# A nanobody against an archaeal ArsR family transcriptional regulator

Target sequence: MHALETSKLLTEEYSAKILLALMGRPKSALELSDKLDIPIAACYRKINLLESAGLICCEERKLTRAGKRVNMYKARVKSASIAMERNGIRARIEMIDGTFIDSDYCIDMDIFAES

Starting nanobody (VHH): QWQLVESGGGLVQAGGSLRLSCTASGRTSSNYVIGWYRQTAGNEREWVAFIFSNGNINYADSVKGRFTISRDNAKNTVYLQMNSLKPEDTAVYYCAREEHFPSFLSSYIYWGQGTPVTVSS

Modelled complex:
């Protein structure tokens, strides 16, 4: 995923709220929709986007009191940063397992160099 | 460009069944969602069901247990099997496709033209 797309995903209101909420205990899409005041259809779409980006996972399916099994999601992200640097934009994501996802949008500054 | 063509709508008695089809043409990405929405005159479109590229499926509460979404990837077609139809299911049903990562401008949602469904008592 390109750094501009990563920064957009991390800062879009619904995606950011969902990701932050999932950094705590696992939650279902219904709990996220209810507690964050996000329409359930939007929650499903944003969860799919975050999961396909590798930032959350379905940790288990729990049986509700109504007898339904629901997916419980948890963030795989420990922290994230977006920085504007001399040569472009860098997004860095620290995963819970200690690995990092780095992405950048680079501009070759040599096109401006005269030294 | 994407084209989505719905079919299968019509008039049916309450308790009856219909199967809607949505056939897509265009370049397919690896990350998308295809869904059904419905709309009555003067109201906003109501979400009905999603099927995601990874196979996940979700339904609105009002249709759970009665409607089933499925797909045939070889035909690039998504189906909505509607059973135990009620007069309140009367609406124009729209197929919609949301593409994720191919666009730098955000997700695009492409809509079909709609297929009318009337459920009479």
């Amino acid at each position: 995923m390109h750094a501009l797309e990563t920064s957009k995903l991390l800062t879009e209101e619904y995606s950011a709220k969902i990701l932050l909420a999932l950094m705590g205990r696992p939650k279902s899409a219904l709990e996220l929709s209810d507690k964050l005041d996000i329409p359930i259809a939007a929650c499903y779409r944003k969860i799919n986007l975050l999961e396909s980006a590798g930032l959350i996972c379905c940790e288990e399916r729990k049986l509700t009191r109504a007898g339904k099994r629901v997916n419980m999601y948890k963030a795989r992200v420990k922290s994230a940063s977006i920085a504007m640097e001399r040569n472009g934009i860098r997004a860095r994501i620290e995963m819970i397992d200690g690995t990092f996802i780095d992405s950048d949008y680079c501009i070759d500054m040599d096109i401006f160099a005269e030294s | 460009q994407w084209q989505l063509v719905e079919s299968g709508g019509g008039l049916v008695q309450a308790g009856g069944s219909l199967r809607l089809s949505c056939t897509a043409s265009g370049r397919t990405s690896s990350n998308y969602v295809i869904g059904w929405y419905r709309q009555t005159a003067g109201n906003e479109r109501e979400w009905v069901a999603f099927i995601f590229s990874n196979g996940n499926i979700n339904y609105a509460d009002s249709v759970k247990g009665r409607f089933t979404i499925s797909r045939d990837n070889a035909k690039n077609t998504v189906y909505l099997q509607m059973n135990s139809l009620k007069p309140e299911d009367t609406a124009v049903y729209y197929c919609a496709r949301e593409e994720h990562f191919p666009s730098f401008l955000s997700s695009y949602i492409y809509w079909g033209q709609g297929t009318p469904v009337t459920v009479s008592s």

Residues are numbered sequentially along each chain, without an antibody numbering scheme. All structures here are modeled, and their effects on binding are estimates that no experiment has tested.

The site is largely helical. The nanobody's framework W47 and CDR2 residues F50, F52 and N58 gather around target Y44. Binder E98 forms a salt bridge with target R45, and binder N31 hydrogen-bonds to target N48 and S52. In CDR3, H100 rests against target L49, while L105 makes a backbone hydrogen bond to target K8. Each variant is built from, and compared with, the current lead, initially the starting design.

## The edge of CDR2 and CDR3 position 100

The binder is changed by N54Y and N56Y, and the predicted result is severely impaired binding. These CDR2 asparagines only graze target N48 and E51, respectively. Bulky rings may be hard to accommodate here, but the variant has no reliable pose to show whether either is responsible.

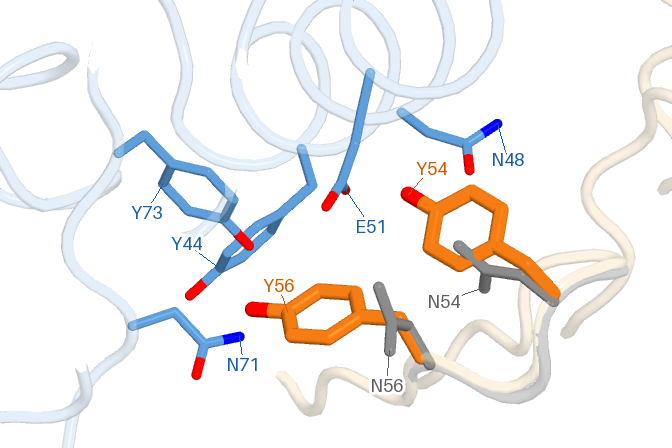
N54Y and N56Y laid onto the earlier pose, with old side chains in gray, new ones in orange, and target Y44, N48, E51, N71 and Y73 in blue. Each close-up shows one of several predicted models, with close polar atoms joined by dashes; the discussion ignores those that don't recur across predictions.

In silico, H100T should lower affinity for the target. The histidine ring lies against target L49, and a short, branched threonine may not reach as far. This is an inference, since the variant cannot be placed with confidence.

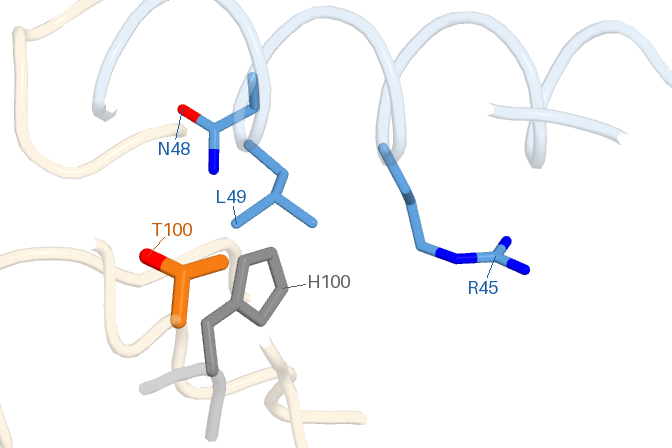
H100T beside target R45, N48 and L49.

The computed outcome of N56K for engagement of the target is essentially no change. Lysine turns a glancing contact with target E51 into a salt bridge, but such a pair may only repay the cost of shedding water and ordering a flexible side chain. The substitution is not kept.

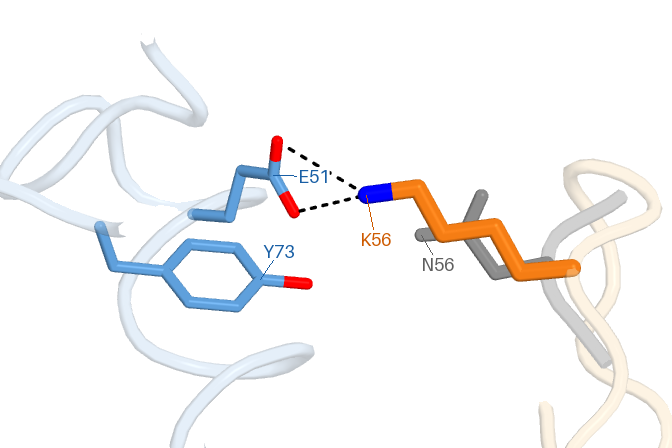
N56K with target E51 and Y73.

## CDR3 position 105 and the contacts around target Y44

The N56K and L105E double mutant is expected to bind far less avidly than the current lead. Its pose is uncertain, but N56K alone is neutral, which points to L105E. Glutamate could still make the backbone hydrogen bond to target K8, so the likelier problem is a charge where a nonpolar side chain sat.

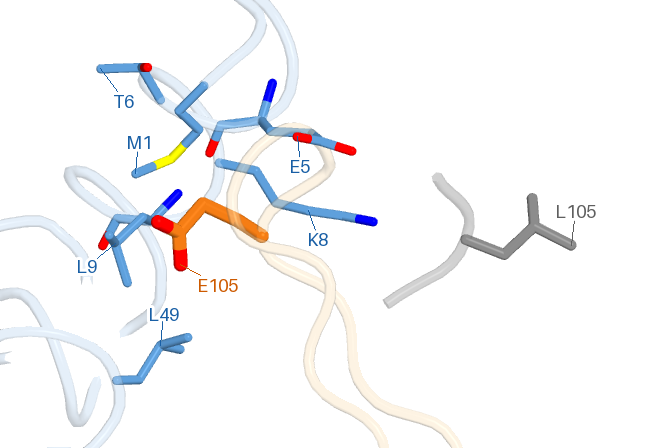
L105E laid onto the earlier pose, among target M1, E5, T6, K8, L9 and L49.

With L105Y, the prediction is a large impairment of binding. No dependable pose shows what becomes of the bond to target K8. Tyrosine is uncharged, so size and shape probably matter at this position too.

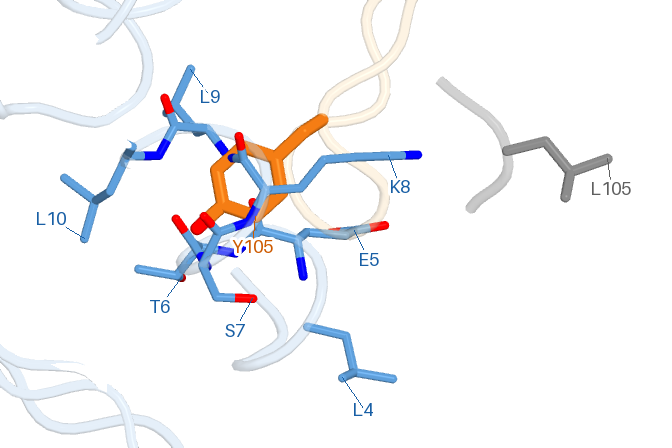
L105Y superimposed on the earlier pose, with target L4 through L10.

In silico, N31L with F52G should lower affinity sharply. Leucine cannot make the side-chain hydrogen bonds that binder N31 offers target N48 and S52, and glycine removes the ring that covers target Y44, R45 and N48. Either loss could matter, and the new arrangement is unresolved.

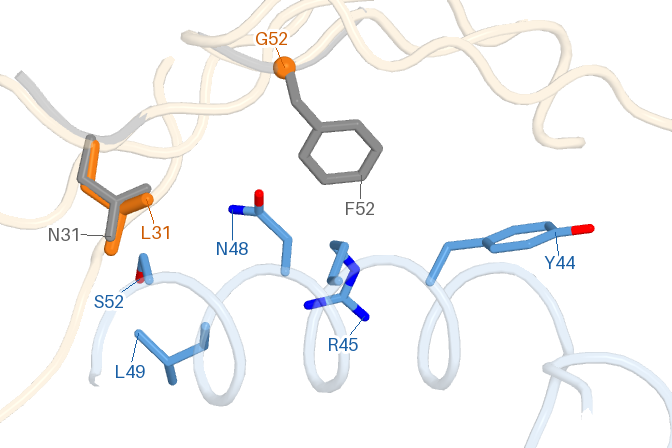
N31L and F52G on the earlier pose, with target Y44, R45, N48, L49 and S52.

The modeled outcome of N58T with L105A is a loss of engagement. In the current lead, N58 leans on target Y44 and the L105 backbone bonds to target K8. Both replacements have less reach and may leave gaps, but there is no trustworthy pose, and their effects cannot be separated.

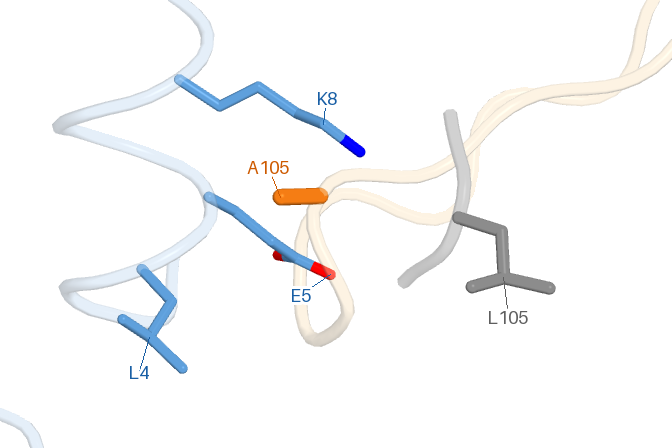
L105A laid onto the earlier pose, near target L4, E5 and K8.

## CDR3 and CDR1 along the target helix

The S106Q mutant is predicted to bind more avidly than the current lead, and takes its place. Serine brushes target K8, while glutamine only skims target E5 and L49, which hardly explains the gain. Elsewhere, binder H100 now lies against target R45 and N48 and hydrogen-bonds to the latter. The benefit may therefore be indirect, arising from how CDR3 settles on the helix.

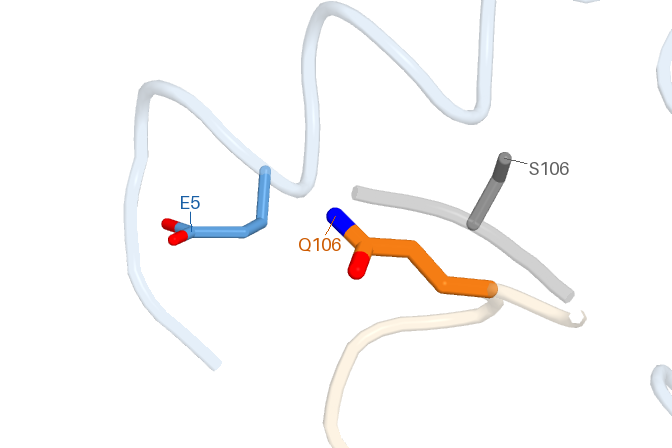
S106Q near target E5, with the old binder laid onto the new pose.

The binder is changed by H100Y, and a large impairment follows in predicted binding. Histidine contacts target R45, N48 and L49, including that hydrogen bond, whereas the tyrosine variant cannot be positioned reliably. With these particular neighbors, the larger ring apparently fails to replace those interactions.

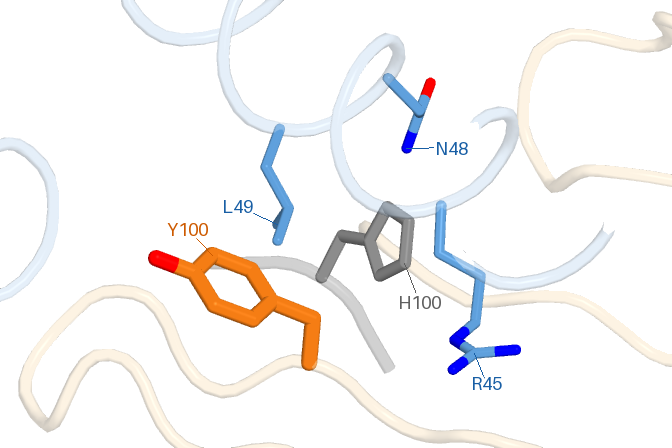
H100Y with target R45, N48 and L49.

In silico, P102Q should greatly reduce affinity. The CDR3 proline sits against the small target residues S52 and A53, and its ring restricts the loop backbone. A flexible, polar glutamine plausibly sacrifices both fit and stiffness, though its placement is unknown.

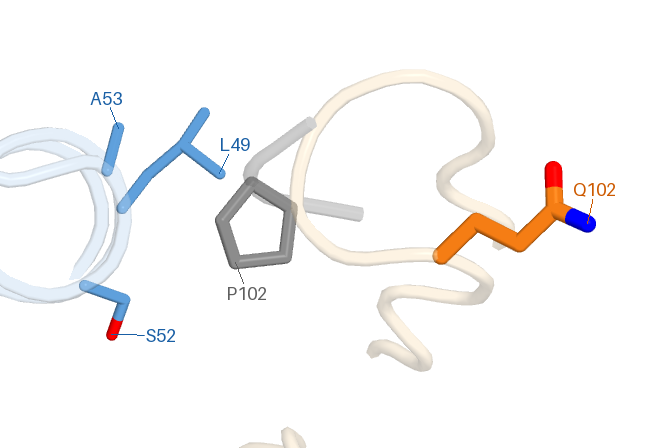
P102Q on the earlier pose, facing target L49, S52 and A53.

The expected outcome of S103L for engagement is a heavy loss. This CDR3 serine scarcely meets target M1, and the variant yields no credible pose, so the contacts do not explain the result.

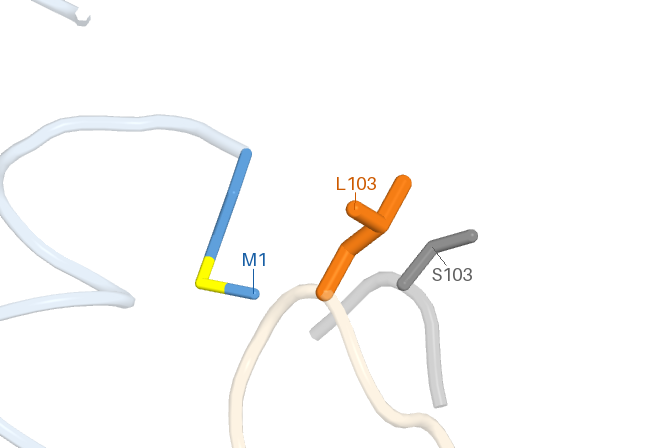
S103L overlaid on the earlier pose, near target M1.

The V33I and H100Y double mutant is predicted to bind more avidly than the current lead, and both substitutions are carried forward alongside S106Q. In CDR1, isoleucine keeps valine's contact with target R45 and extends to target N48. Binder Y100 lies against target N48 and L49 and hydrogen-bonds to the backbone of target R45, replacing histidine's bond to N48. Binder N58 also gains a hydrogen bond to target Y44, while binder N31 loses its bond to target S52.

H100Y alone fares much worse on the same parent, so V33I makes the difference when tyrosine is present. Perhaps its extra carbon completes a surface that lets the ring seat. V33I is not tested alone, but the pair shows how much a substitution can depend on its neighbors.

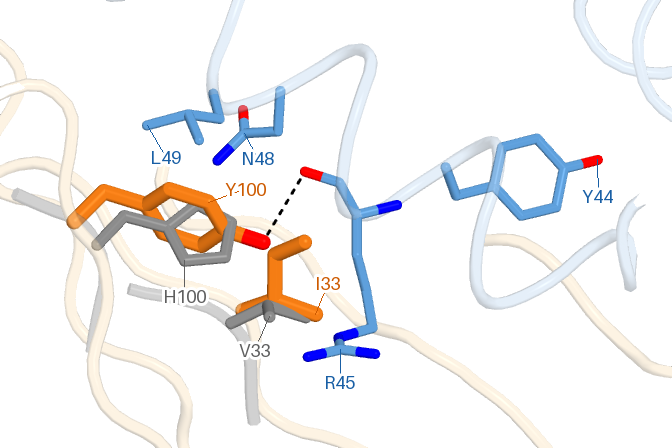
V33I and H100Y with target Y44, R45, N48 and L49.

## The aromatic contacts and the flanks of CDR3

With F52T and S103Q, modeled binding is severely impaired. Binder F52 covers target Y44 and N48, whereas S103 has only a faint contact with target M1. Losing the ring is a plausible cause, but the pose is uncertain, and S103L warns that position 103 can matter by itself.

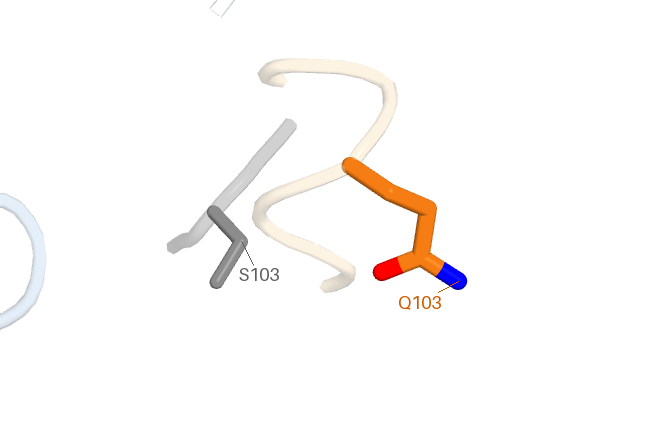
S103Q laid onto the earlier pose, with no target residue close enough to be drawn.

In silico, L105A with Q106S should lower affinity. In the current lead, L105 nestles against target M1, T6 and L9, of which alanine reaches only L9. Serine at 106 still grazes target L49 but no longer E5, and binder E98 loses its packing against target R45. Reduced nonpolar contact and the reversal of S106Q may both contribute.

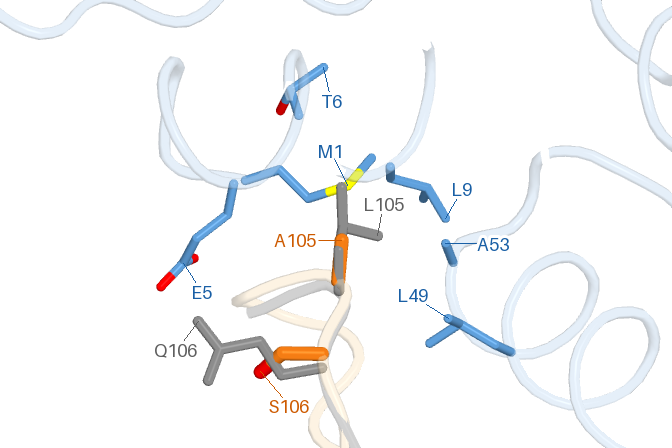
L105A and Q106S with target M1, E5, T6, L9, L49 and A53.

The computed outcome of Y100L for engagement is a large loss. Leucine has neither a hydroxyl to offer the backbone of target R45 nor a flat ring to lay against target N48 and L49. Its pose is unresolved, but together with H100T it suggests that this position prefers a ring able to hydrogen-bond.

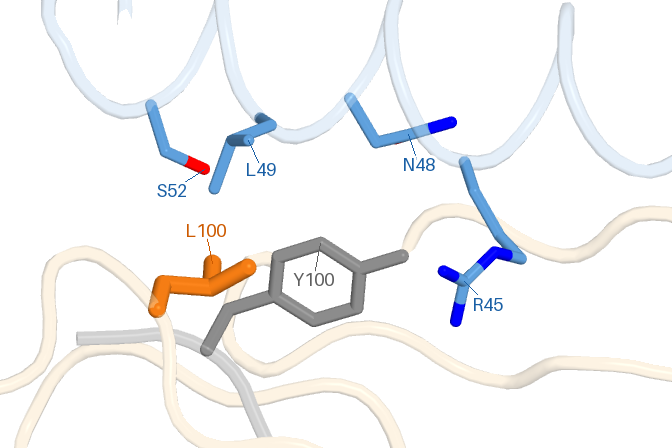
Y100L beside target R45, N48, L49 and S52.

The F50W and F52S double mutant is expected to bind much less avidly than the current lead. Binder F50 fits against target A41, Y44 and R45, with F52 alongside on target Y44 and N48. Tryptophan may crowd one spot while serine empties the other, although no reliable pose confirms either idea.

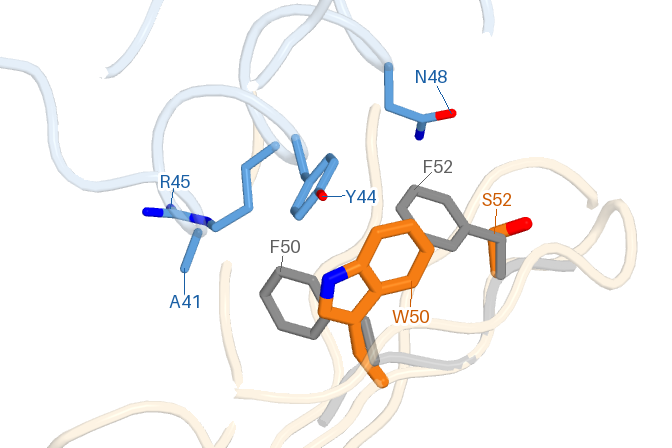
F50W and F52S on the earlier pose, with target A41, Y44, R45 and N48.

The binder is changed by Y100F and P102L, and predicted binding suffers greatly. Phenylalanine contacts target L49 and S52 but gives up target N48 and the hydrogen bond to the R45 backbone. Leucine only skims target S52 and A53, where proline sits snugly.

The changes spread: binder N58 loses its hydrogen bond to target Y44, and binder E98 and L105 lose their packing against target R45 and M1, respectively. Binder N31 and the S103 backbone gain hydrogen bonds to target S52 and H2, and binder L105 meets target E5, but these apparently do not compensate. Neither substitution can be blamed alone.

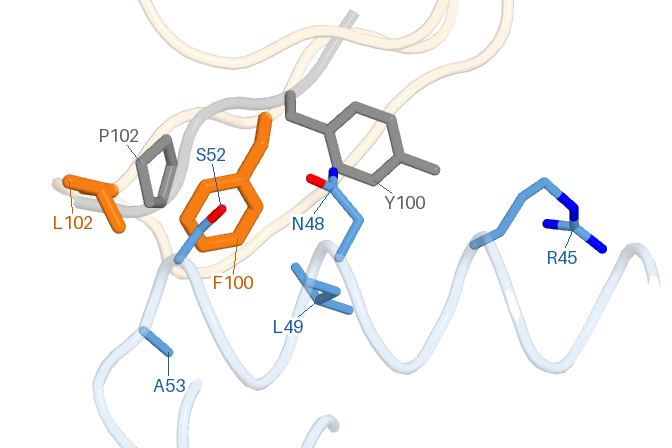
Y100F and P102L with target R45, N48, L49, S52 and A53.

## The whole interface

The best design carries V33I, H100Y and S106Q. It is predicted to bind far better than the starting nanobody, with moderate confidence in the modeled interface.

Final sequence: QWQLVESGGGLVQAGGSLRLSCTASGRTSSNYIIGWYRQTAGNEREWVAFIFSNGNINYADSVKGRFTISRDNAKNTVYLQMNSLKPEDTAVYYCAREEYFPSFLQSYIYWGQGTPVTVSS

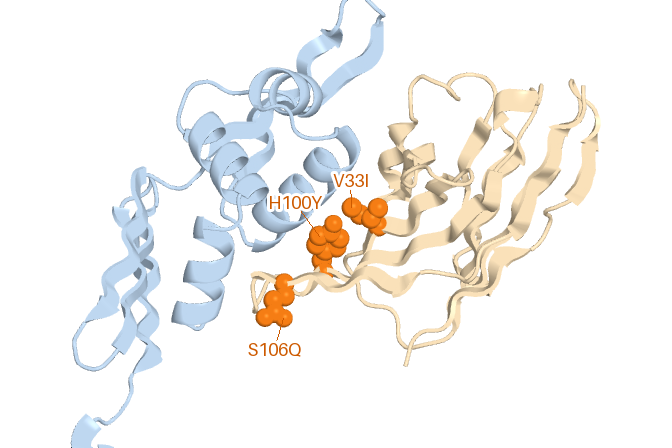
The final complex, with the target in pale blue, the binder in pale orange and the side chains that differ from the start as orange spheres.

The predictions favor a binder that surrounds target Y44 with aromatic side chains, here W47, F50 and F52, supported by a hydrogen bond from N58. Binder E98 supplies an acidic partner for target R45, and binder N31 a polar one for target N48. These roles rest mainly on modeled contacts, since none of these positions is varied alone.

Along the same helix, the favored binder pairs a nonpolar I33 with a hydrogen-bonding ring at Y100, and keeps a compact P102 against target S52 and A53. It retains the small S103, presents a medium-sized nonpolar L105 to target M1, T6 and L9, and carries Q106, which seems to help indirectly.

The predictions argue against tyrosine at binder position 100 without I33, nonaromatic replacements there, an acidic or bulky residue at 105, paired tyrosines at 54 and 56, and combinations that strip the ring from 52. An added salt bridge to target E51 brings no expected gain.